# Reshaping a minibinder against a bacterial rhodanese-related sulfurtransferase

A helical tryptophan stood out at the binding site of this target, a bacterial rhodanese-related sulfurtransferase, because it offered the 64-residue minibinder both an aromatic surface and a hydrogen bond. Every structure and every effect on binding described here was computed, and none was measured.

Target sequence: MFGKGKQEPQAPRDWFDDGGSQLAWLQAWYMSNCDGDWEHSYGVSIDTLDNPGWSVRISLVGSWLSDRPFERVTVERAEHDWVHAWVEGDDFRIMCGPLNLSEGLWMFREWVRPDWMNQGNNGTT

Starting binder: SIYEELERAFEKGDMTGEQLEEYIERLEKLAAEMQKRRASDSEFFRVIYYLNRARRRKAKLEAQ

Predicted starting complex, target first:
Amino acid sequence: MFGKGKQEPQAPRDWFDDGGSQLAWLQAWYMSNCDGDWEHSYGVSIDTLDNPGWSVRISLVGSWLSDRPFERVTVERAEHDWVHAWVEGDDFRIMCGPLNLSEGLWMFREWVRPDWMNQGNNGTT
Amino acid sequence: SIYEELERAFEKGDMTGEQLEEYIERLEKLAAEMQKRRASDSEFFRVIYYLNRARRRKAKLEAQ
């Protein structure tokens, strides 16, 4: 028979998420900020921690999120299973355990998209 | 489309703050409609791309 039944049709799955890929979503968010100017000064960094874990910094400069509040998240389940997320200056920050990167990125995703449901916006300056 | 219209306006490079605000309002309405019908992330990020460009350009004009 030809194929085998690959039942999984497409988008990569996250190990802690049964929806779409958080990395693909972050890539799209990043591209939505790229205008020929912003990406020369701002962006996203992802580094490892020796805890072990991950440290993420996502720049909010020049976006509607810069003035939007985010209440610090602290989730600690076990020595290697934890996520902290907060906004610091003009950065969304995540630090997390070695298997929590997608969970942390999901927290950014959830904060970003619900804003459209509320807004209109006027967070003007 | 509004996107093609905006690309031409950005290339021309002489939009006023009022014209930018009008585009921003049109894009915000489109984004709200997309959210109500749960539009794809691709559609969402396209409108965000133009909102970022319009808002940043308007902010630069207002800083003058």

That tryptophan was target Trp25, which met Asp41 and Phe45 of the binder's third helix. Farther along this helix, Asn52, Arg56 and Lys60 faced a polar, acidic stretch of the target containing Asn33, Asp35 and Asp37. Each variant was built on the best design so far, the incumbent, and compared with it.

## Variant 1: p.Ala31Arg, p.Phe45Asp, p.Lys60Leu, p.Glu62Thr

With these four mutations, predicted binding went down, and the starting design stayed. The variant could not be placed reliably. Binder Phe45 had rested against target Trp25, Ala28, Trp29 and Ser32, probably a poor home for a carboxylate, and Lys60 had paired with target Asp37, which leucine cannot do. Binder Ala31 and Glu62 had made no steady contact.

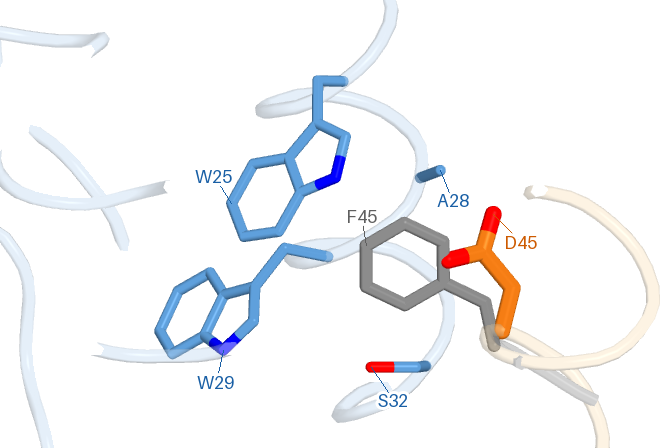
Binder p.Phe45Asp beside target Trp25, Ala28, Trp29 and Ser32, with the old side chain gray, the new one orange and target residues blue. Throughout, dashed lines are the polar contacts of just the one model drawn; a bond that most other predictions lack is treated as absent in the text.

## Variant 2: p.Glu28Asn, p.Asp41Asn, p.Arg53His, p.Arg56Leu

Against this set, the incumbent was predicted to be much the better binder. No dependable pose emerged. Binder Asp41 had formed salt bridges with target Arg109 and Arg113, while binder Arg53 and Arg56 had both met target Asp35; binder Glu28 lay outside the interface. Losing complementary charges in two places plausibly hurt, though the contributions could not be separated.

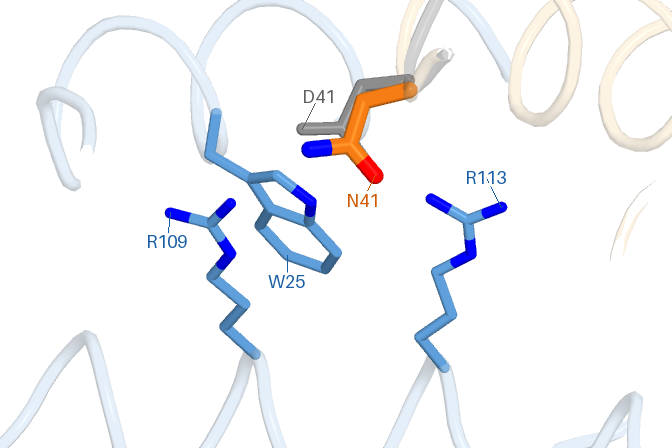
Binder p.Asp41Asn with target Trp25, Arg109 and Arg113.

## Variant 3: p.Asn52Lys

Once p.Asn52Lys was made, the modelled grip was looser than the incumbent's. The asparagine had hydrogen-bonded to target Asn33 and the backbone of Ser32. Lysine instead lay against Asn33 and bonded to its backbone. The pose shifted, and binder Ala39 and Phe44 lost hold of target Arg113, suggesting that the longer side chain did not fit easily in this setting.

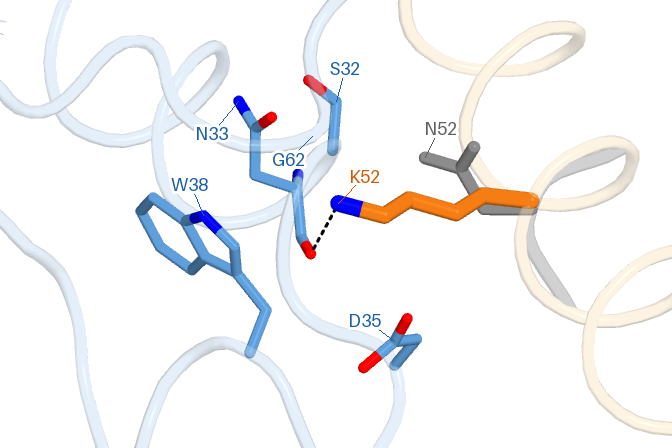
Binder p.Asn52Lys among target Ser32, Asn33, Asp35, Trp38 and Gly62.

## Variant 4: p.Ile48Arg

The mutation p.Ile48Arg was predicted to be detrimental to binding. In the middle of helix 3, isoleucine had touched target Ser32 and Trp64. Arginine kept Trp64 and reached Trp116, but the binder shifted, losing two contacts with target Arg113 and the bond from its Asn52 to target Asn33. A compact, nonpolar side chain may simply have seated the helix better.

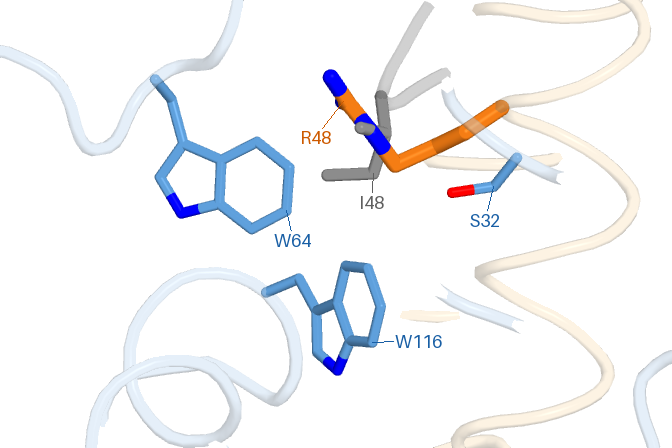
Binder p.Ile48Arg near target Ser32, Trp64 and Trp116.

## Variant 5: p.Glu28Thr, p.Gln35Tyr, p.Phe45His, p.Ile48Val

Computed binding fell sharply with this combination, and the binder's position became uncertain. Binder Gln35 had hydrogen-bonded to target Arg113, while Phe45 and Ile48 had covered the target surface around Trp29, Ser32 and Trp64. A more polar ring and a shorter aliphatic side chain could have thinned that packing, but no single mutation could be blamed.

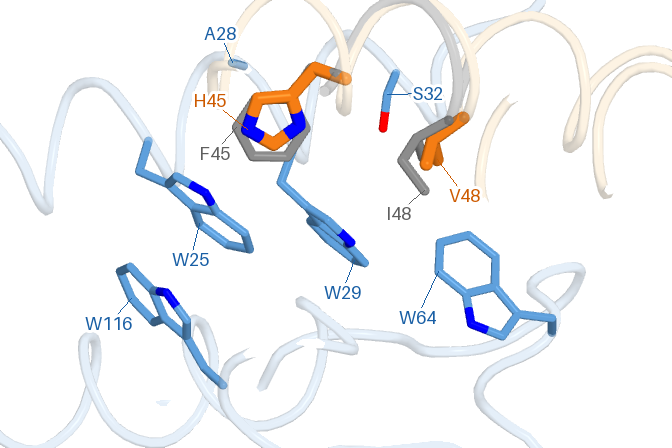
Binder p.Phe45His and p.Ile48Val with target Trp25, Trp29, Ser32 and Trp64.

## Variant 6: p.Ala31Tyr, p.Phe44Trp, p.Asn52Lys, p.Arg56Thr

With these mutations in place, the incumbent was outperformed in predicted binding, and all four were carried forward. Binder Phe44 had leaned on target Arg113; in a shifted pose, Trp44 settled among target Trp64, Val112, Pro114, Trp116 and Met117. Binder Tyr31 reached Trp116 from helix 2, where alanine had made no steady contact. The binder's loop also engaged Trp116 through Arg38 and the backbone of Ala39.

At the polar end, binder Lys52 gave up the asparagine's bond to target Ser32, hydrogen-bonded to Asn33 and lay against Asp35. Binder Thr56 replaced the arginine's broad network with packing and a hydrogen bond at Asp35 alone. The added aromatic burial was an attractive explanation, although nothing isolated it. Since p.Asn52Lys alone had been unfavorable, its effect was either outweighed or altered by its companions.

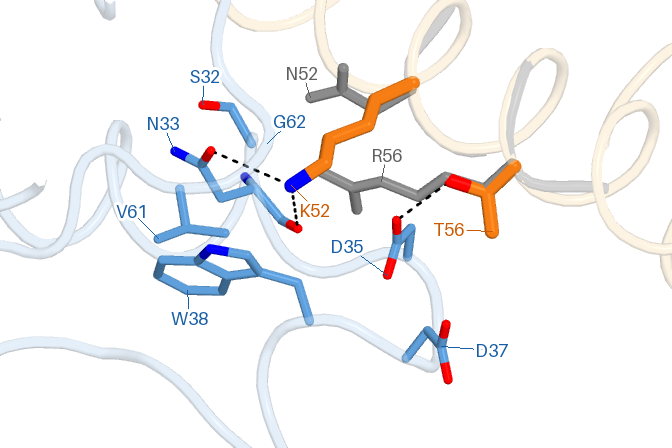
Binder p.Arg56Thr and p.Asn52Lys facing target Ser32, Asn33, Asp35, Asp37 and Trp38.

## Variant 7: p.Arg38Gln, p.Trp44Phe, p.Phe45Ser, p.Lys52Gly

After these changes, the binder was expected to hold far more loosely than the new incumbent, and it had no trustworthy pose. Binder Arg38 and Trp44 had engaged target Trp116, Phe45 the target's Trp25 patch, and Lys52 target Asn33. All four side chains shrank, so several anchors were probably weakened together.

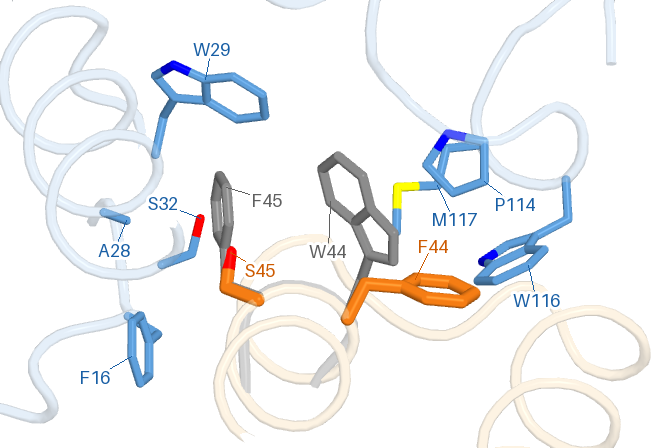
Binder p.Trp44Phe and p.Phe45Ser with target Phe16, Trp29, Pro114, Trp116 and Met117.

## Variant 8: p.Lys52Gln

On its own, p.Lys52Gln was computed to be severely detrimental. Lysine had bonded to target Asn33 and rested against Asp35, whereas glutamine left the complex without a convincing arrangement. Glutamine can still donate hydrogen bonds, but it is shorter and neutral, which pointed to reach or positive charge as important beside this acidic loop.

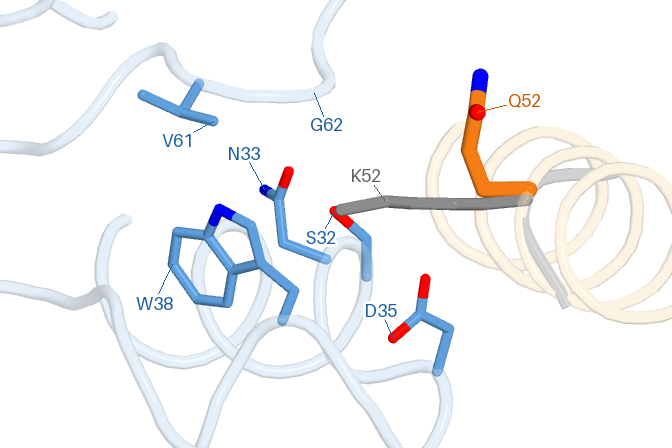
Binder p.Lys52Gln beside target Asn33, Asp35, Trp38 and Gly62.

## Variant 9: p.Ser42Tyr

Predicted binding dropped steeply with p.Ser42Tyr. Near the start of helix 3, serine had hydrogen-bonded to target Asp14. Tyrosine exchanged that bond for contact with target Phe16 and Ala28, and the backbone of binder Ala39 let go of target Trp116. The position seemed to prefer a small polar group, although the contacts did not fully explain so large a loss.

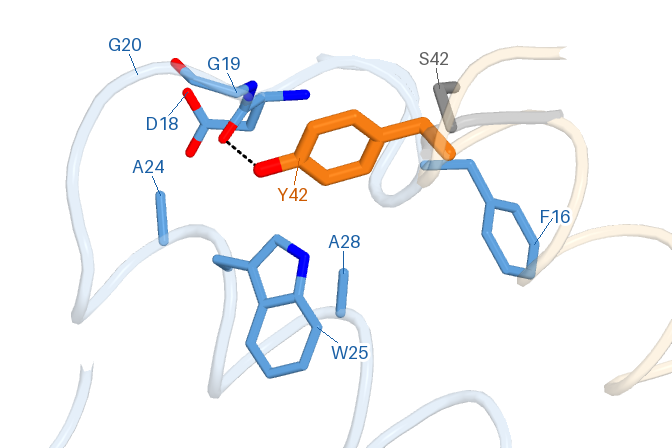
Binder p.Ser42Tyr near target Phe16, Asp18, Trp25 and Ala28.

## Variant 10: p.Ala39Ile, p.Phe45Tyr, p.Tyr49Arg, p.Arg53Lys

This combination left the incumbent the stronger predicted binder by a wide margin. The new contacts could not be read with confidence. Binder Tyr49 had covered target Trp15, Phe16, Met31 and Ser32, next to the patch under Phe45, so a charge and a hydroxyl were introduced over largely nonpolar ground. Changes at binder Ala39 and Arg53, which had met target Trp116 and Asp35 respectively, may also have contributed.

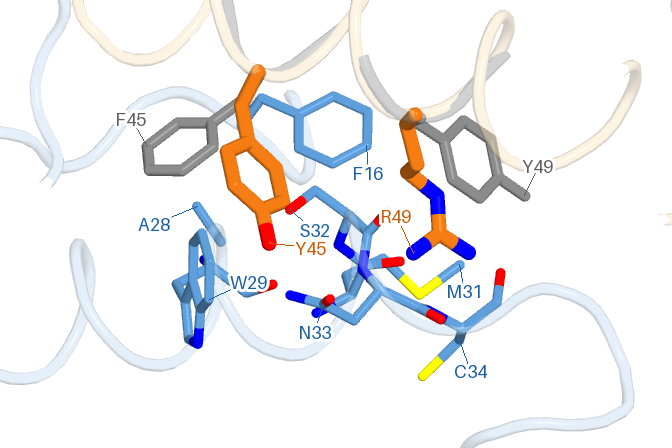
Binder p.Phe45Tyr and p.Tyr49Arg with target Phe16, Trp29, Met31 and Ser32.

## Variant 11: p.Gln35Ser, p.Phe45Tyr, p.Ile48Gln, p.Lys52Thr

Once these four were made, the computed grip was far weaker, with no settled pose. Binder Gln35 had touched target Trp116, Phe45 the target's aromatic patch, and Ile48 target Ser32. The central face became more polar just as the lysine serving target Asn33 and Asp35 disappeared, and either change could have been costly.

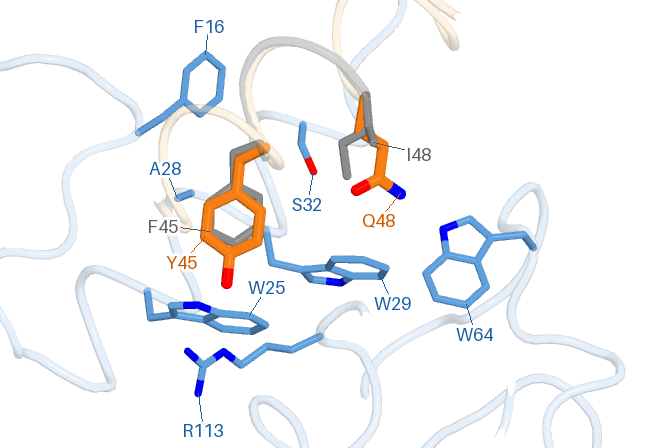
Binder p.Phe45Tyr and p.Ile48Gln against target Phe16, Trp25, Trp29, Ser32 and Trp64.

## Variant 12: p.Thr56Tyr

The mutation p.Thr56Tyr was predicted to be strongly unfavorable. Threonine had hydrogen-bonded to target Asp35; tyrosine lay across Asp35 and Asp37 without that bond. At the far end of the interface, binder Arg38 and Ala39 lost their contacts with target Trp116. A bulky ring was probably a poor substitute for a short hydroxyl group beside two carboxylates.

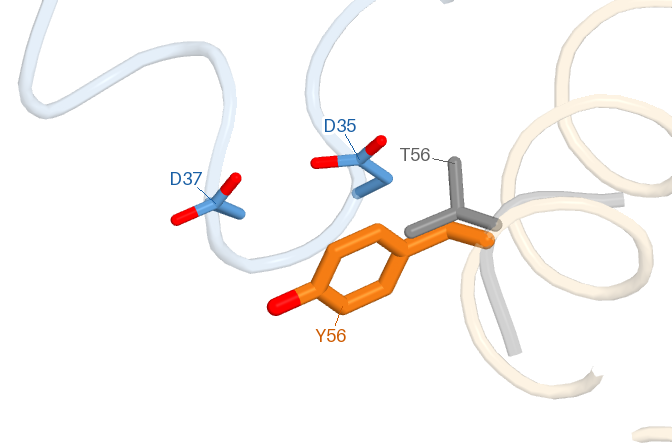
Binder p.Thr56Tyr beside target Asp35 and Asp37.

## Variant 13: p.Lys52Arg

With p.Lys52Arg, modelled binding went down. Arginine retained the bond to the backbone of target Asn33, formed a salt bridge with Asp35, and reached Trp38 and the backbones of Val61 and Gly62. Elsewhere, the links from binder Ala39 to target Trp116 and from binder Asp41 to target Arg109 disappeared. The contacts did not clearly explain the decline, but it was milder than with glutamine, consistent with a role for charge.

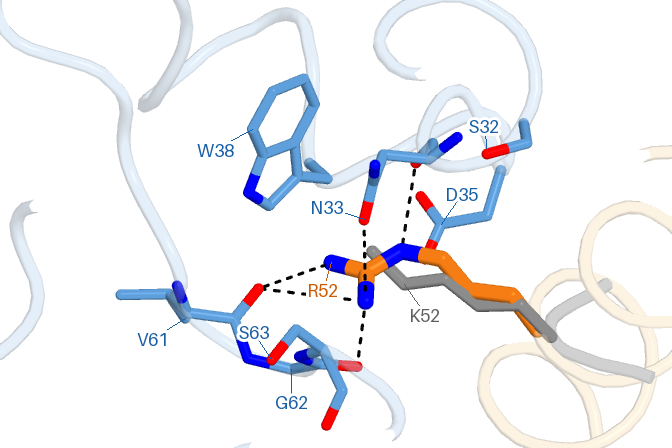
Binder p.Lys52Arg among target Asn33, Asp35, Trp38, Val61 and Gly62.

## Variant 14: p.Ser42Arg, p.Ile48Met, p.Tyr49Thr, p.Lys52Ala

Set against these mutations, the incumbent was expected to bind far better. The variant found no reliable placement. All four positions lay along helix 3, where they had contacted target residues including Asp14, Ser32, Phe16 and Asn33, in that order. Given the earlier single mutations, losing binder Ser42 and Lys52 was a reasonable suspect.

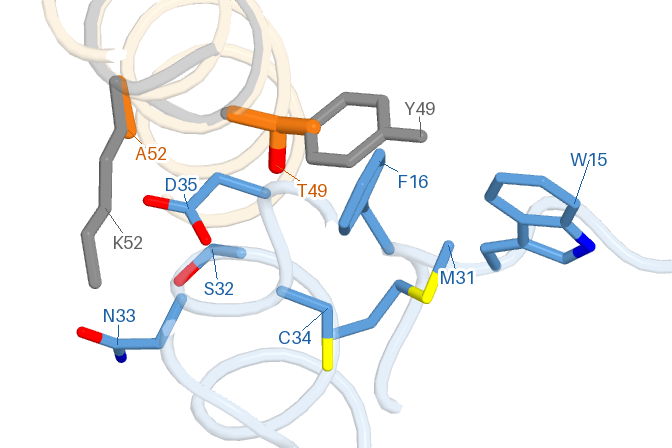
Binder p.Lys52Ala and p.Tyr49Thr with target Trp15, Phe16, Met31, Asn33 and Asp35.

## Variant 15: p.Arg38Gln, p.Ile48Tyr, p.Lys52Arg, p.Lys60Ile

Once this set was introduced, the predicted hold was much looser. Binder Tyr48 reached beyond target Ser32 to Trp29, Asn33 and Trp64, and binder Arg52 paired with target Asp35. However, Ile60 abandoned the lysine's salt bridge to target Asp37. Binder Gln38 still touched target Trp116 but lacked the bond to its backbone, and binder Tyr31 and Trp44 both came away from that tryptophan. These losses may have outweighed the gains in the middle.

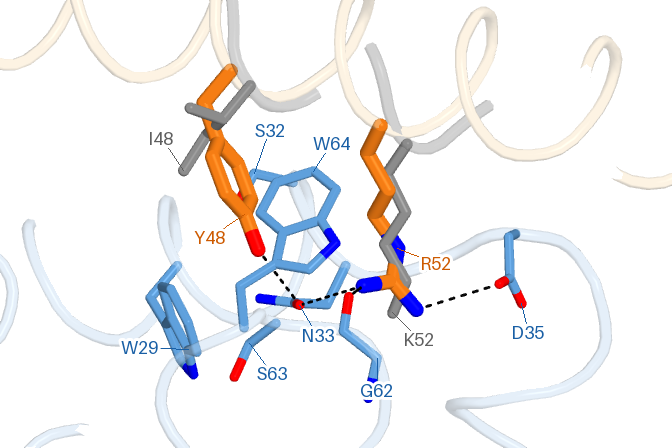
Binder p.Lys52Arg and p.Ile48Tyr near target Trp29, Asn33, Asp35 and Trp64.

## Variant 16: p.Phe45Leu

Relative to the incumbent, p.Phe45Leu was computed to be detrimental. Leucine touched the same target residues, Phe16, Trp25, Ala28 and Trp29, and added Ser32, while binder Arg38 lost its bond to the target Trp116 backbone. With so little change in partners, the likely difference was that a flat aromatic ring fitted the surrounding rings better than a branched chain.

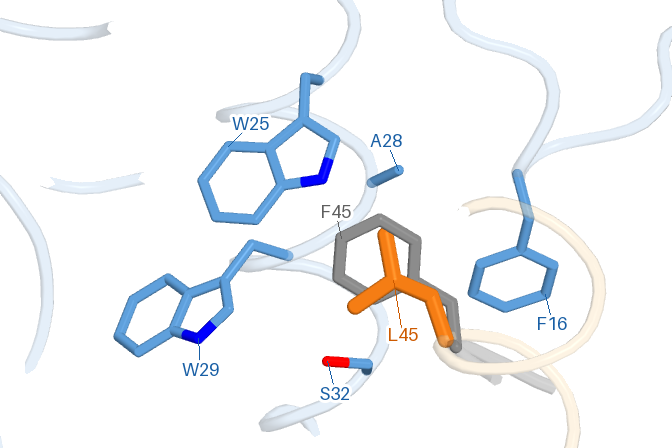
Binder p.Phe45Leu against target Phe16, Trp25, Ala28, Trp29 and Ser32.

## Variant 17: p.Arg38Gly, p.Ala39Gly, p.Asp41Glu, p.Phe45Tyr

Predicted binding fell a long way with these four, and no secure pose remained. Consecutive glycines may have slackened the binder loop that had held target Trp116. Glutamate lengthened a side chain that had bonded to target Trp25, Arg109 and Arg113, and tyrosine added a hydroxyl to the closely surrounded binder Phe45. Their separate effects were unresolved.

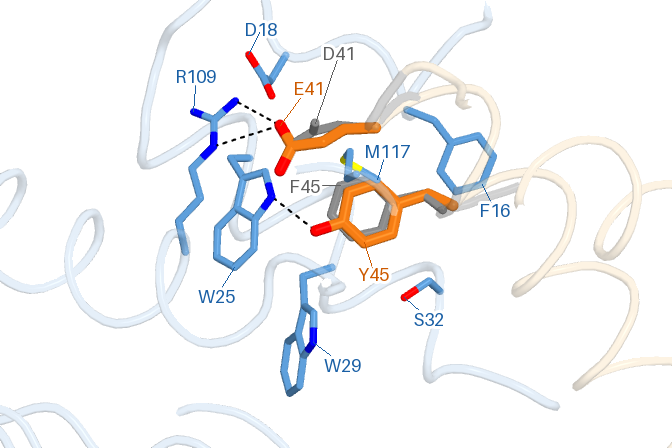
Binder p.Phe45Tyr and p.Asp41Glu with target Phe16, Asp18, Trp25, Trp29 and Arg109.

## Variant 18: p.Arg38Gly

With p.Arg38Gly alone, the incumbent was surpassed in predicted binding, and the mutation was kept. Arginine had lain against target Trp116 and bonded to its backbone, whereas glycine only grazed it. Binder Ala39 traded its backbone bond for packing on Trp116, and Ser42 gained contact with target Phe16. Binder Asp41 settled against target Arg113 while losing its salt bridge to Arg109. Glycine's backbone freedom may have let the loop and its neighbors sit more comfortably.

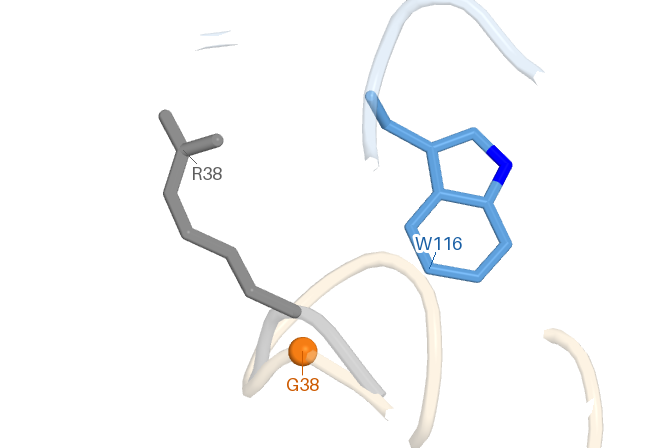
Binder p.Arg38Gly beside target Trp116.

## The resulting design

The best design was variant 18, carrying p.Ala31Tyr, p.Arg38Gly, p.Phe44Trp, p.Asn52Lys and p.Arg56Thr. It was predicted to bind far better than the starting design, with a confidently modelled interface.

Final binder: SIYEELERAFEKGDMTGEQLEEYIERLEKLYAEMQKRGASDSEWFRVIYYLKRARTRKAKLEAQ

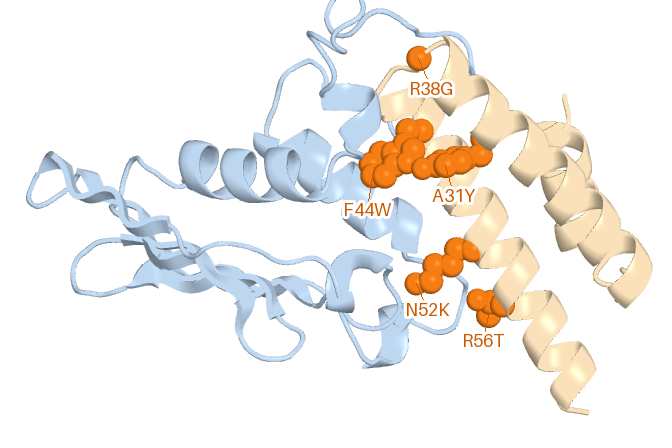
The whole final complex, with the target pale blue, the binder pale orange and side chains that differ from the start as orange spheres.

## What this target wanted from a binder

The predictions favored an aromatic core on helix 3. Binder Trp44 sat among target Trp64, Pro114, Trp116 and Met117, while binder Phe45 and Tyr49 covered the surface around target Phe16, with a compact Ile48 alongside. Binder Tyr31 and Ala39 helped enclose target Trp116, and glycine was preferred to arginine at binder position 38.

Around that core, they favored binder Asp41 against target Trp25 and Arg113, and a small polar Ser42 by target Asp14. The target's acidic loop suited Lys52 and a short, hydrogen-bonding Thr56, a pair that arrived together with the new aromatics.

They argued against tyrosine at binder positions 42 and 56, arginine at 48, leucine at 45, and glutamine or arginine in place of Lys52. More polar replacements for Phe45 also fared badly, though they were tried only in combinations. Extra contacts at one position were a poor guide to predicted binding, which seemed to depend on how the whole helix and its loop sat on the target.